Biochemist: The target is a bacterial RidA family protein: MQLVLLSIETGRSLLVSGTTATHRETLIGGLIHITNALLIDKIEGAIQSLGGRIEDVVRTRIYIADPEIWEPVTRAHGQRFRHIRPTNTLVRAGLIGEGYLVEIEAEALALETPD

The starting design is a 94-residue minibinder: SEQLEEIRSLYVKMRDSDDVDEFEDYLNDALDAIKDWLEDNKDSEDIEEVDEVENFYYDLRYVKYNIKKHGSKEFEDFQMGAARQIEIVDKLLQ

Folding the sequences together gives this model.
């Protein structure tokens, strides 16, 4: 077991349920674009509606139905989170729902914002 | 950009192709044109433009993978995707 040393000041933990994209959506809209524009923008919107900011995200988890898409999905994630650097886990999984290809969930901590 | 105009024209050919084999031929040409653009622009300071063109590469590789896996089954969706990408290229050309 590896321990990660964290300094945590508790406030509100903001949890975003998995946002999903279908195979067809990724073909039509482009896999990287859909990951950024539909999934991560939806996560940001949900966090904002709860009083947080995308910069408050500390963890993301990405579930992919097809392991062959790992590289473009991680590229899309990196493009959006390169300056925020949440912890991230990428997992191949059977997604519940017809045609779902990618699902992303997120956790943010609404703490004092470091300047 | 002359190279972005070439890339755009290849997406138009993909959108207007008659079958998945013709689509894939233009897709392969587009991948080559994108690689040339990326090599010629590897030192560009316009990071957002480079990121967007690199996204074209990965999106087309994903379409090619689905052609191999599913054949012509999704051909109309591939064409709709090409039409969508033309809009993105047009923004870069502005």
């Amino acid at each position: 077991m590896q321990l990660v040393l964290l300094s945590i000041e508790t406030g509100r933990s903001l949890l975003v349920s998995g946002t999903t994209a279908t195979h067809r959506e990724t073909l039509i809209g482009g896999l990287i674009h859909i990951t950024n524009a539909l999934l991560i923008d939806k996560i940001e919107g949900a966090i904002q509606s709860l009083g947080g900011r995308i910069e408050d995200v500390v963890r993301t988890r990405i579930y992919i139905a097809d392991p062959e898409i790992w590289e473009p999905v991680t590229r899309a994630h990196g493009q959006r989170f390169r300056h925020i650097r949440p912890t991230n886990t990428l997992v191949r999984a059977g997604l519940i729902g017809e045609g779902y290809l990618v699902e992303i969930e997120a956790e943010a901590l609404a703490l004092e914002t470091p300047d | 950009s002359e190279q972005l105009e070439e890339i755009r024209s290849l997406y138009v050919k993909m959108r207007d192709s008659d079958d998945v084999d013709e689509f894939e031929d233009y897709l392969n040409d587009a991948l080559d044109a994108i690689k040339d653009w990326l090599e010629d622009n590897k030192d560009s300071e316009d990071i957002e433009e480079v990121d967007e063109v690199e996204n074209f590469y990965y999106d087309l590789r994903y379409v090619k993978y689905n052609i191999k896996k599913h054949g012509s089954k999704e051909f109309e969706d591939f064409q709709m995707g090409a039409a969508r990408q033309i809009e993105i290229v047009d923004k870069l050309l502005q």

How does it sit?

Structural biologist: Every structure and every shift in binding here comes from computation, not experiment. The binder presents its third and fourth helices to a mostly helical surface. Its Tyr62 lies among the target's Leu27, Leu31, Ile69 and Leu101 and hydrogen-bonds to His23, while its Tyr58 covers the target's Ile32, Glu71, Pro72 and Arg75. Around them, binder Asp51, Glu54 and Asp77 pair with target Arg82, Arg75 and Arg24, respectively.

Biochemist: What do the binder changes p.Ile47Glu, p.Val63Ile and p.Gln85Asn do?

Structural biologist: The candidate scores level with the start, which remains the current lead. On helix 3, Glu47 forms a salt bridge with the target's Arg82, which isoleucine only grazed, but no net benefit shows. Binder Ile63 and Asn85 make no lasting contact.

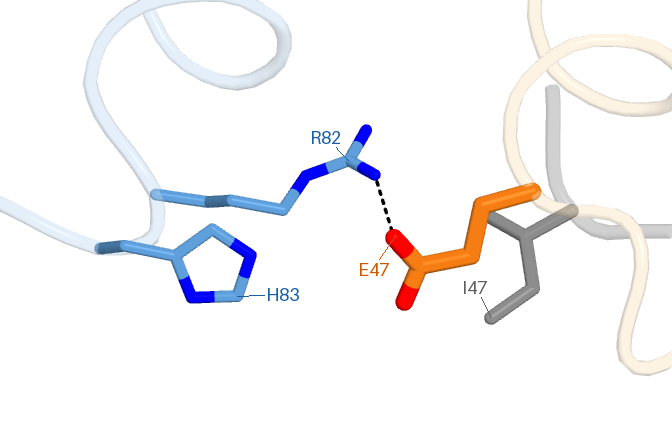
Binder change p.Ile47Glu beside target Arg82 and His83, with the old side chain gray, the new one orange and target residues blue. Each close-up shows one of several predicted models, with close polar atoms joined by dashes; the description keeps to bonds found in a majority of the models.

Biochemist: And p.Asn55Arg, p.Tyr65Asp and p.Glu74Tyr?

Structural biologist: That scores far below the start, with no reliable placement. Binder Asn55 had hydrogen-bonded to target Arg75 and Gln79, Tyr65 to Asp66, and Glu74 to His23. Putting arginine near arginine and aspartate near aspartate may cause repulsion.

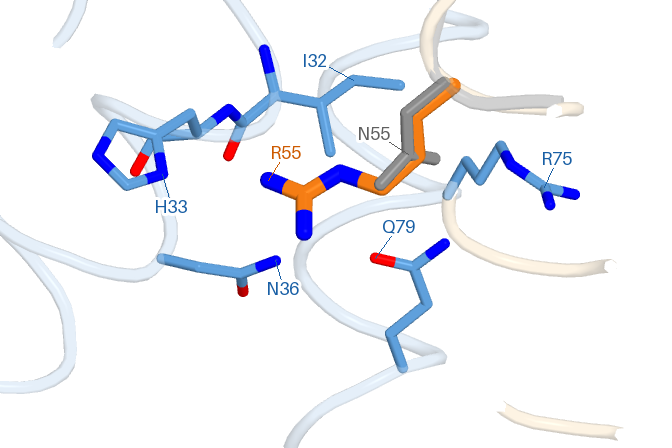
Change p.Asn55Arg, overlaid on the earlier pose, near target Ile32, Arg75 and Gln79.

Biochemist: What about p.Trp37Phe, p.Tyr58Phe and p.Tyr65Phe?

Structural biologist: They are predicted to diminish binding. Without their hydroxyls, binder positions 58 and 65 lose hydrogen bonds to the target's Glu71 and Asp66, respectively, which plausibly explains the drop. Position 37, on helix 2, engages the target in neither form.

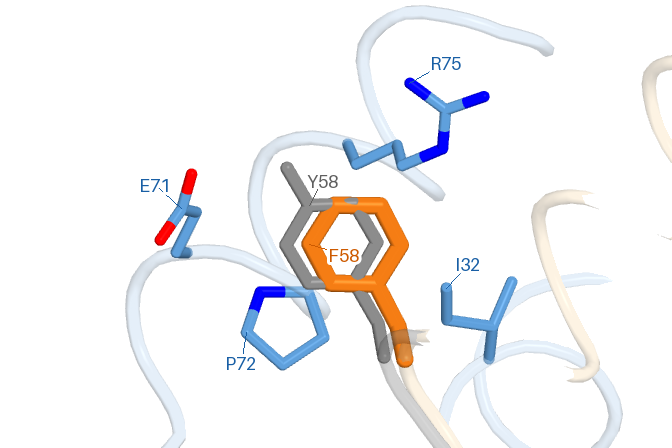
Change p.Tyr58Phe with target Ile32, Glu71, Pro72 and Arg75.

Biochemist: Suppose we take p.Tyr62Val with p.Asn66Thr.

Structural biologist: The pair scores far below the start, and its pose is uncertain. Valine is probably too short for the hydrophobic pocket that binder Tyr62 occupied, though threonine may also disturb the contact Asn66 made with the target's Leu27.

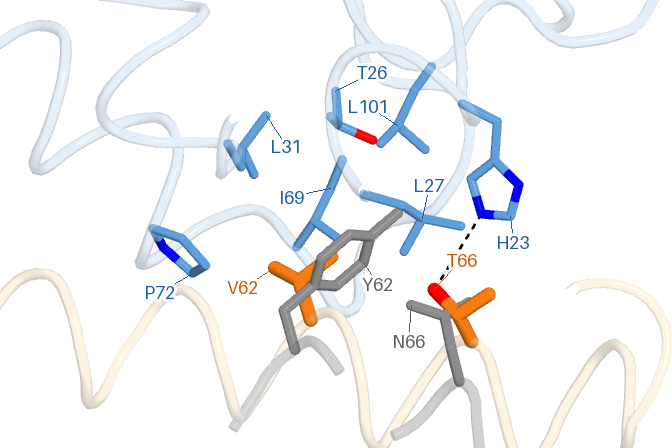
Changes p.Tyr62Val and p.Asn66Thr near target His23, Leu27, Leu31, Ile69 and Leu101.

Biochemist: How about p.Tyr62Trp with p.Met80Glu?

Structural biologist: This is predicted to boost binding greatly, and becomes the current lead. Trp62 keeps tyrosine's hydrophobic partners, also rests against target His23 and Glu68, and hydrogen-bonds to Thr26. Binder Asn66 now bonds to His23. On helix 4, Glu80 retains methionine's contact with target Ile28 and adds a salt bridge to Arg24. A fuller pocket and an extra charge pair could both contribute.

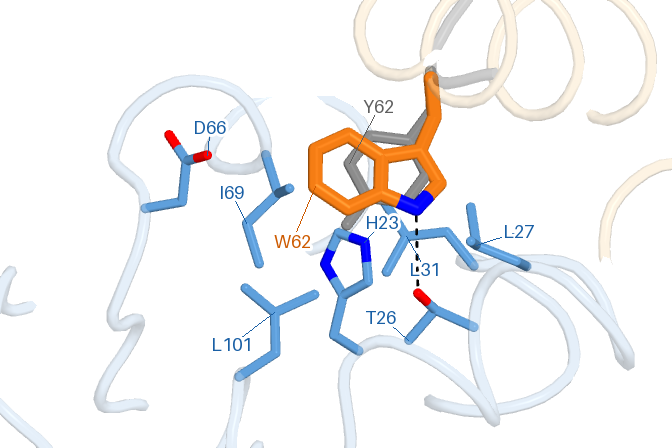
Change p.Tyr62Trp among target His23, Thr26, Leu27, Leu31, Ile69 and Leu101.

Biochemist: From there, what do p.Glu54Ser, p.Asn55Leu and p.Trp62Tyr give?

Structural biologist: A score far below the current lead, and no dependable pose. Serine cannot replace binder Glu54's salt bridge to target Arg75, leucine cannot hydrogen-bond to target Gln79 as Asn55 did, and tyrosine offers the pocket less surface. Any of these could matter.

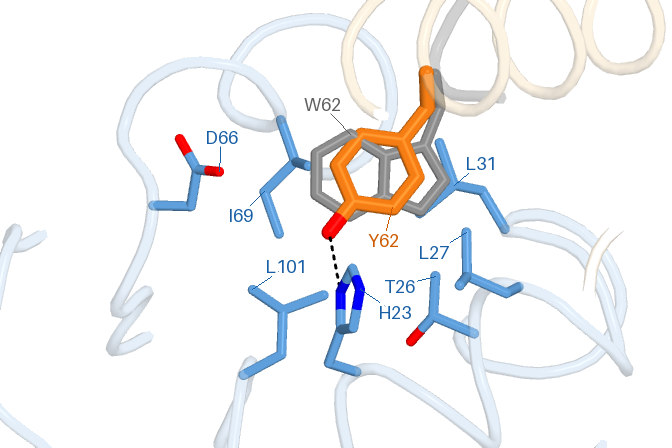
Change p.Trp62Tyr with target Thr26, Leu27, Leu31 and Ile69.

Biochemist: And p.Trp62Leu alongside p.Glu74Arg?

Structural biologist: Predicted binding diminishes sharply. Leu62 touches target Gly30, Ile32 and Ile69, losing most of tryptophan's partners. Binder Arg74 meets target Ile28, giving up glutamate's hydrogen bond to His23. New salt bridges elsewhere, to the target's Glu71 and Arg75, apparently cannot compensate.

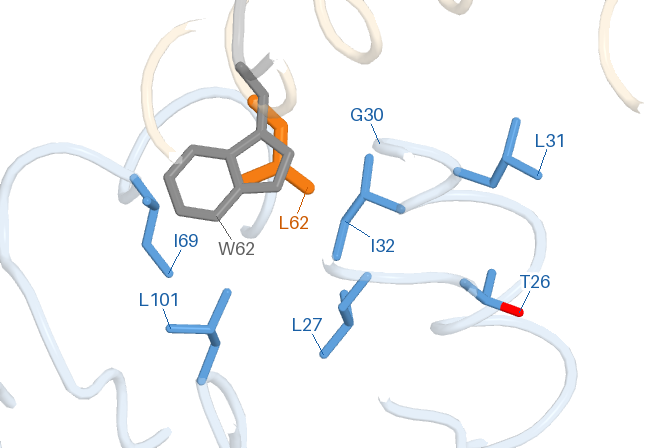
Change p.Trp62Leu near target Leu27, Gly30, Ile32 and Ile69.

Biochemist: What happens with p.Glu54Asp, p.Phe78Met and p.Glu80Asn?

Structural biologist: The candidate scores well below the current lead, and the binder shifts. The shorter Asp54 still pairs with target Arg75 but no longer lies against it. On helix 4, position 78 trades target Leu27 for Ile28, and neutral Asn80 loses the bridge to target Arg24. Binder Tyr58 also loses its bond to target Glu71.

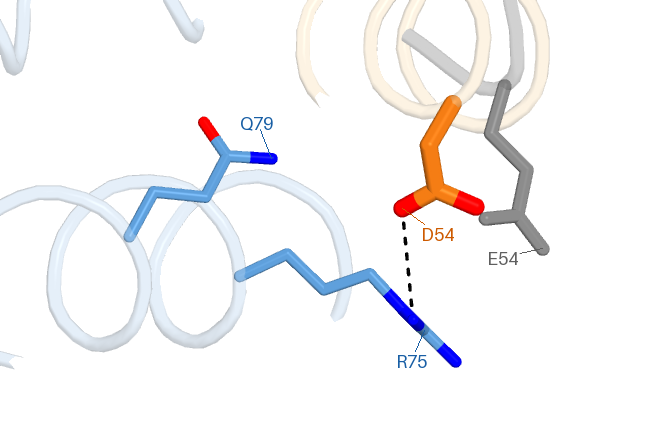
Change p.Glu54Asp beside target Arg75 and Gln79.

Biochemist: Take p.Glu54Leu, p.Tyr65Leu and p.Gly81Ala.

Structural biologist: Together they are predicted to diminish binding considerably. Leu54 touches the target's Arg75 but cannot pair with its charge, which may be the main cost. Leu65 keeps tyrosine's contact with target Glu68, and Ala81 meets target Ile28, which glycine only brushed.

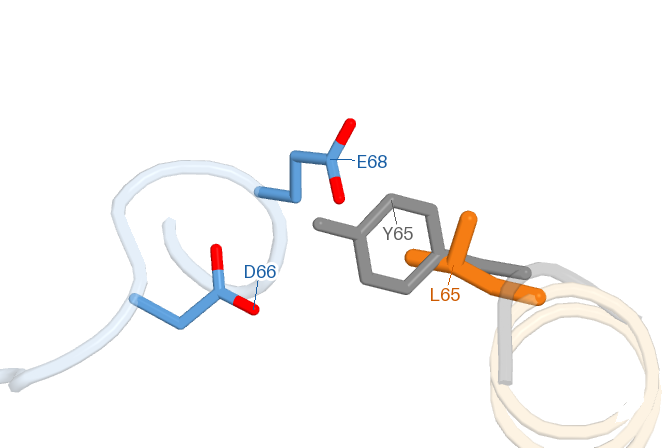
Change p.Tyr65Leu next to target Asp66 and Glu68.

Biochemist: What of p.Tyr65Gln, p.Glu74Pro and p.Glu80Arg?

Structural biologist: These score far below the current lead, leaving the arrangement unsettled. Arg80 would put a positive charge by the target's Arg24. Proline may distort helix 4 and cannot keep Glu74's bond to target His23, while Gln65 removes the ring lying against target Glu68.

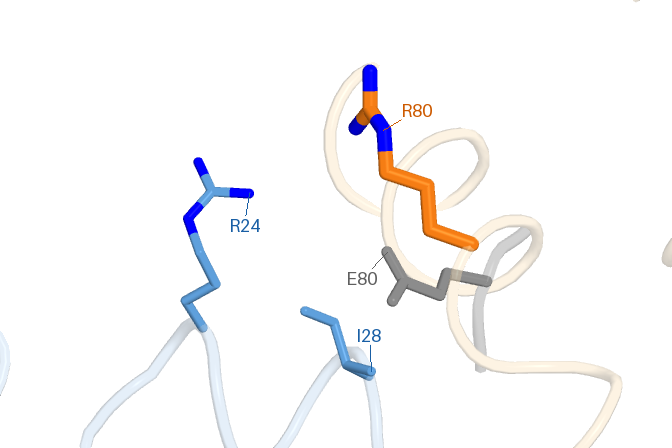
Change p.Glu80Arg near target Arg24 and Ile28.

Biochemist: Now p.Asp18Lys, p.Asp59Gln and p.Val63Ile?

Structural biologist: That scores above the current lead and replaces it. Binder Asp59 had hydrogen-bonded to the backbone of target Leu31 and Ile32; Gln59 bonds to that of Thr26, Leu27 and Leu31. Its longer amide can donate hydrogen bonds as well as accept them, which may suit exposed backbone. Binder Ile63 settles against target Leu27, though it brought no evident gain in an earlier combination. Lys18 sits in a binder loop, without target contact.

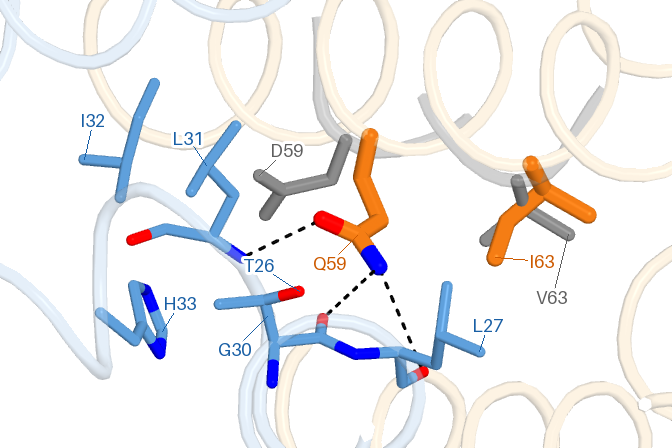
Changes p.Asp59Gln and p.Val63Ile with target Thr26, Leu27, Gly30 and Leu31.

Biochemist: What about p.Gln59Lys and p.Ile63Phe?

Structural biologist: Binding is predicted to diminish steeply, and no trustworthy pose emerges. Lysine may not reproduce glutamine's backbone bonds, and phenylalanine may be too bulky beside the target's Leu27.

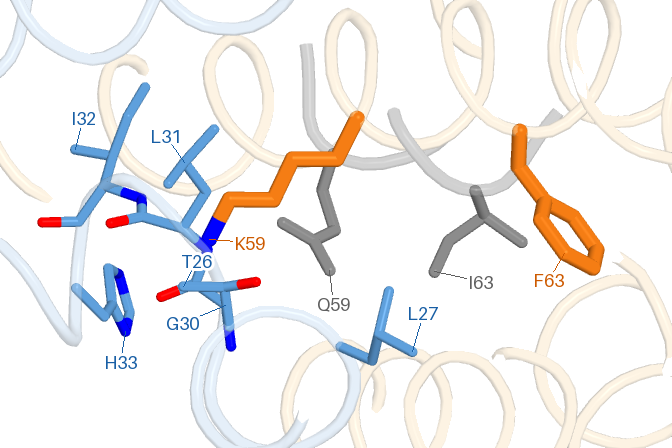
Changes p.Gln59Lys and p.Ile63Phe, overlaid on the earlier pose, near target Thr26, Leu27 and Leu31.

Biochemist: And p.Ile47Val, p.Glu52Ile and p.Asn66Ser?

Structural biologist: The trio scores far below the current lead and cannot be placed reliably. Binder Glu52 had hydrogen-bonded to target His33, and Asn66 to His23. Isoleucine cannot make such a bond, and serine may fall short. Binder Ile47 had no contact to lose.

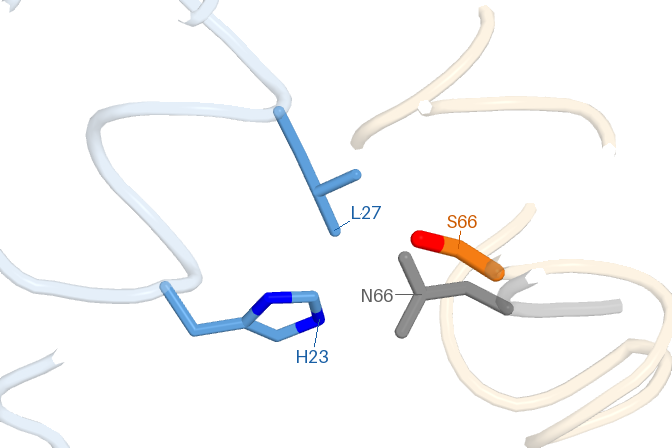
Change p.Asn66Ser beside target His23 and Leu27.

Biochemist: How do p.Ile47Leu, p.Asp51Gln and p.Glu74Val fare?

Structural biologist: They score far below it too, with the pose in doubt. Beside the swap at noncontacting position 47, two binder carboxylates disappear: Asp51, which paired with target Arg75, and Glu74, which bonded to target His23. Either loss might be responsible.

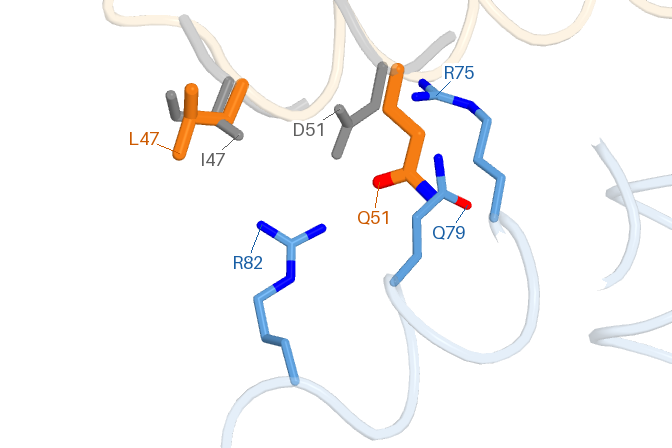
Changes p.Asp51Gln and p.Ile47Leu, overlaid on the earlier pose, near target Arg75, Gln79 and Arg82.

Biochemist: Consider p.Ile47Glu with p.Phe56Gln.

Structural biologist: Predicted binding is essentially unchanged, so the current lead stays. Neither helix 3 position holds on to the target before or after, and this time Glu47 forms no bridge to target Arg82.

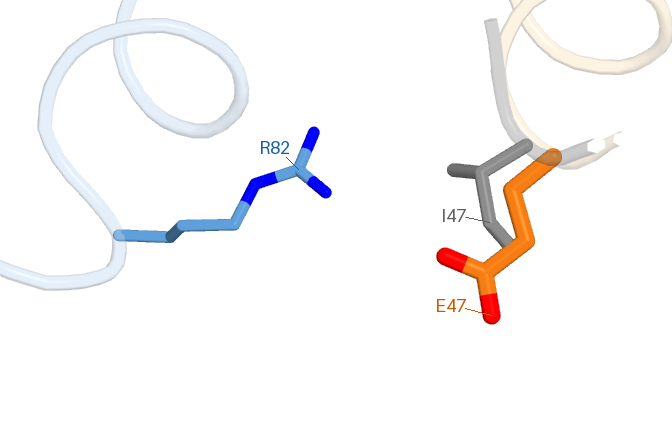
Change p.Ile47Glu with target Arg82.

Biochemist: What do p.Ile47Trp, p.Trp62Phe and p.Gly81Leu do?

Structural biologist: They are predicted to diminish binding heavily, with no clear docking arrangement. Phe62 is smaller than tryptophan and lacks the ring NH to bond with target Thr26. Leu81 may crowd target Leu27 and Ile28, while Trp47 adds bulk where the binder made no contact.

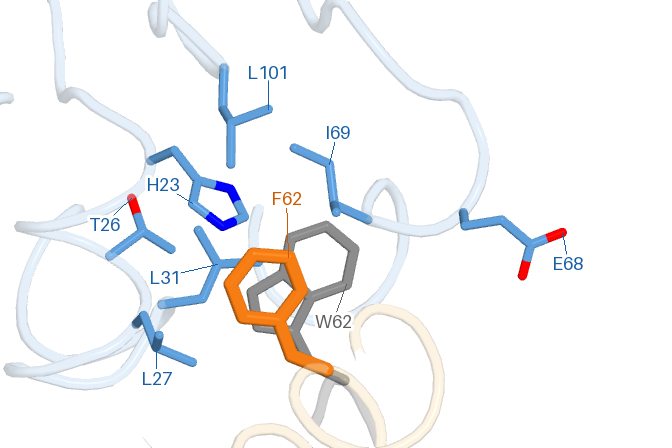
Change p.Trp62Phe among target Thr26, Leu27, Leu31, Ile69 and Leu101.

Biochemist: And p.Glu52Ala, p.Tyr58Leu and p.Arg84Met?

Structural biologist: This candidate scores far below the current lead. Leu58 keeps target Ile32 and Pro72 but loses Glu71 and Arg75, suggesting that hydrophobicity alone is insufficient there. Ala52 also drops the bond to target His33. Binder position 84 only skims the target either way.

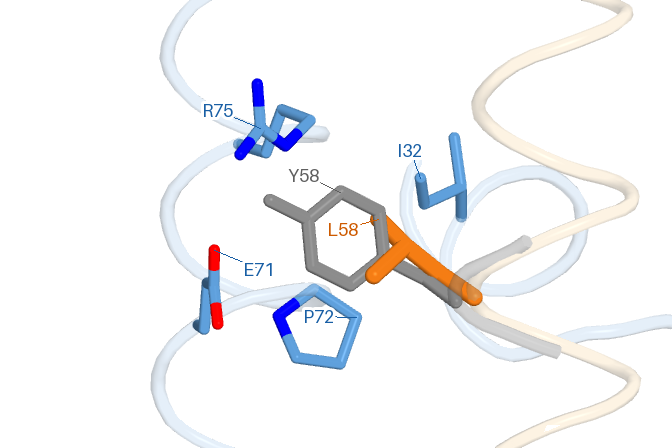
Change p.Tyr58Leu with target Ile32, Glu71, Pro72 and Arg75.

Biochemist: What about p.Trp37Phe, p.Ile47Glu and p.Gln85Asn?

Structural biologist: They are predicted to boost binding, and this becomes the current lead. None of the three engages the target, so their contacts don't explain the gain. Elsewhere, binder Glu54 gains target Ile32, and binder Asn55 reaches Gly30 and the backbone of Gly29. Meanwhile, binder Asp51 loses its bridge to target Arg75, and binder Gln59 its bonds to Thr26 and Leu31. The effect may be indirect.

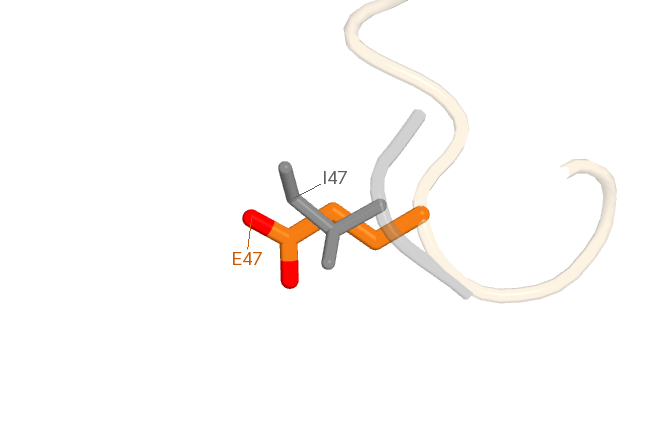
Change p.Ile47Glu, with the old binder overlaid on the new pose and no target residue near enough to draw.

Biochemist: And p.Ser17Ala, p.Gln59Asp and p.Trp62Tyr?

Structural biologist: That scores far below the current lead. Asp59 bonds to the backbone of target Leu31 instead of Leu27 and Ile28. Tyr62 hydrogen-bonds to target His23 but loses Thr26, Leu31 and Asp66. Ala17, in a binder loop, makes no contact, so the two reversions are the likelier causes.

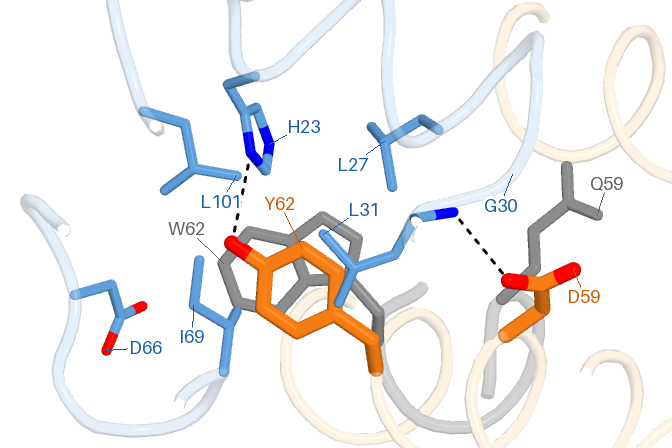
Changes p.Trp62Tyr and p.Gln59Asp near target His23, Leu27, Gly30, Leu31 and Ile69.

Biochemist: Which design comes out best overall?

Structural biologist: The one carrying p.Asp18Lys, p.Trp37Phe, p.Ile47Glu, p.Asp59Gln, p.Tyr62Trp, p.Val63Ile, p.Met80Glu and p.Gln85Asn. It scores far above the start, with a confidently predicted interface: SEQLEEIRSLYVKMRDSKDVDEFEDYLNDALDAIKDFLEDNKDSEDEEEVDEVENFYYQLRWIKYNIKKHGSKEFEDFQEGAARNIEIVDKLLQ

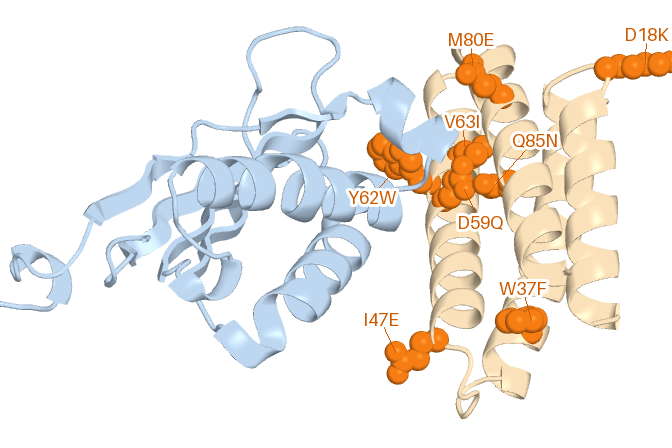
The whole final complex, target pale blue and binder pale orange, with side chains that differ from the start as orange spheres.

Biochemist: So what does this target want from a binder?

Structural biologist: The changes came in groups, so individual roles are inferences. The predictions favor tryptophan at binder position 62, filling the pocket of target Leu27, Leu31, Ile69 and Leu101 and bonding to Thr26. They favor tyrosine at 58, with its ring over target Ile32 and Pro72 and its hydroxyl available to Glu71. Binder Tyr65 and Phe78 add aromatic contacts with target Glu68 and Leu27, respectively.

Around that core, they favor amides at binder positions 55 and 59 for the target's backbone, and Asn66 and Glu74 for the target's His23. Acidic side chains suit the target's arginines: binder Glu54 for Arg75, and Asp77 and Glu80 for Arg24.

The predictions argue against smaller residues at binder position 62, removing the hydroxyl at 58, stripping hydrogen-bonding groups that face the target's histidines, and placing neutral or positive side chains where glutamates meet its arginines.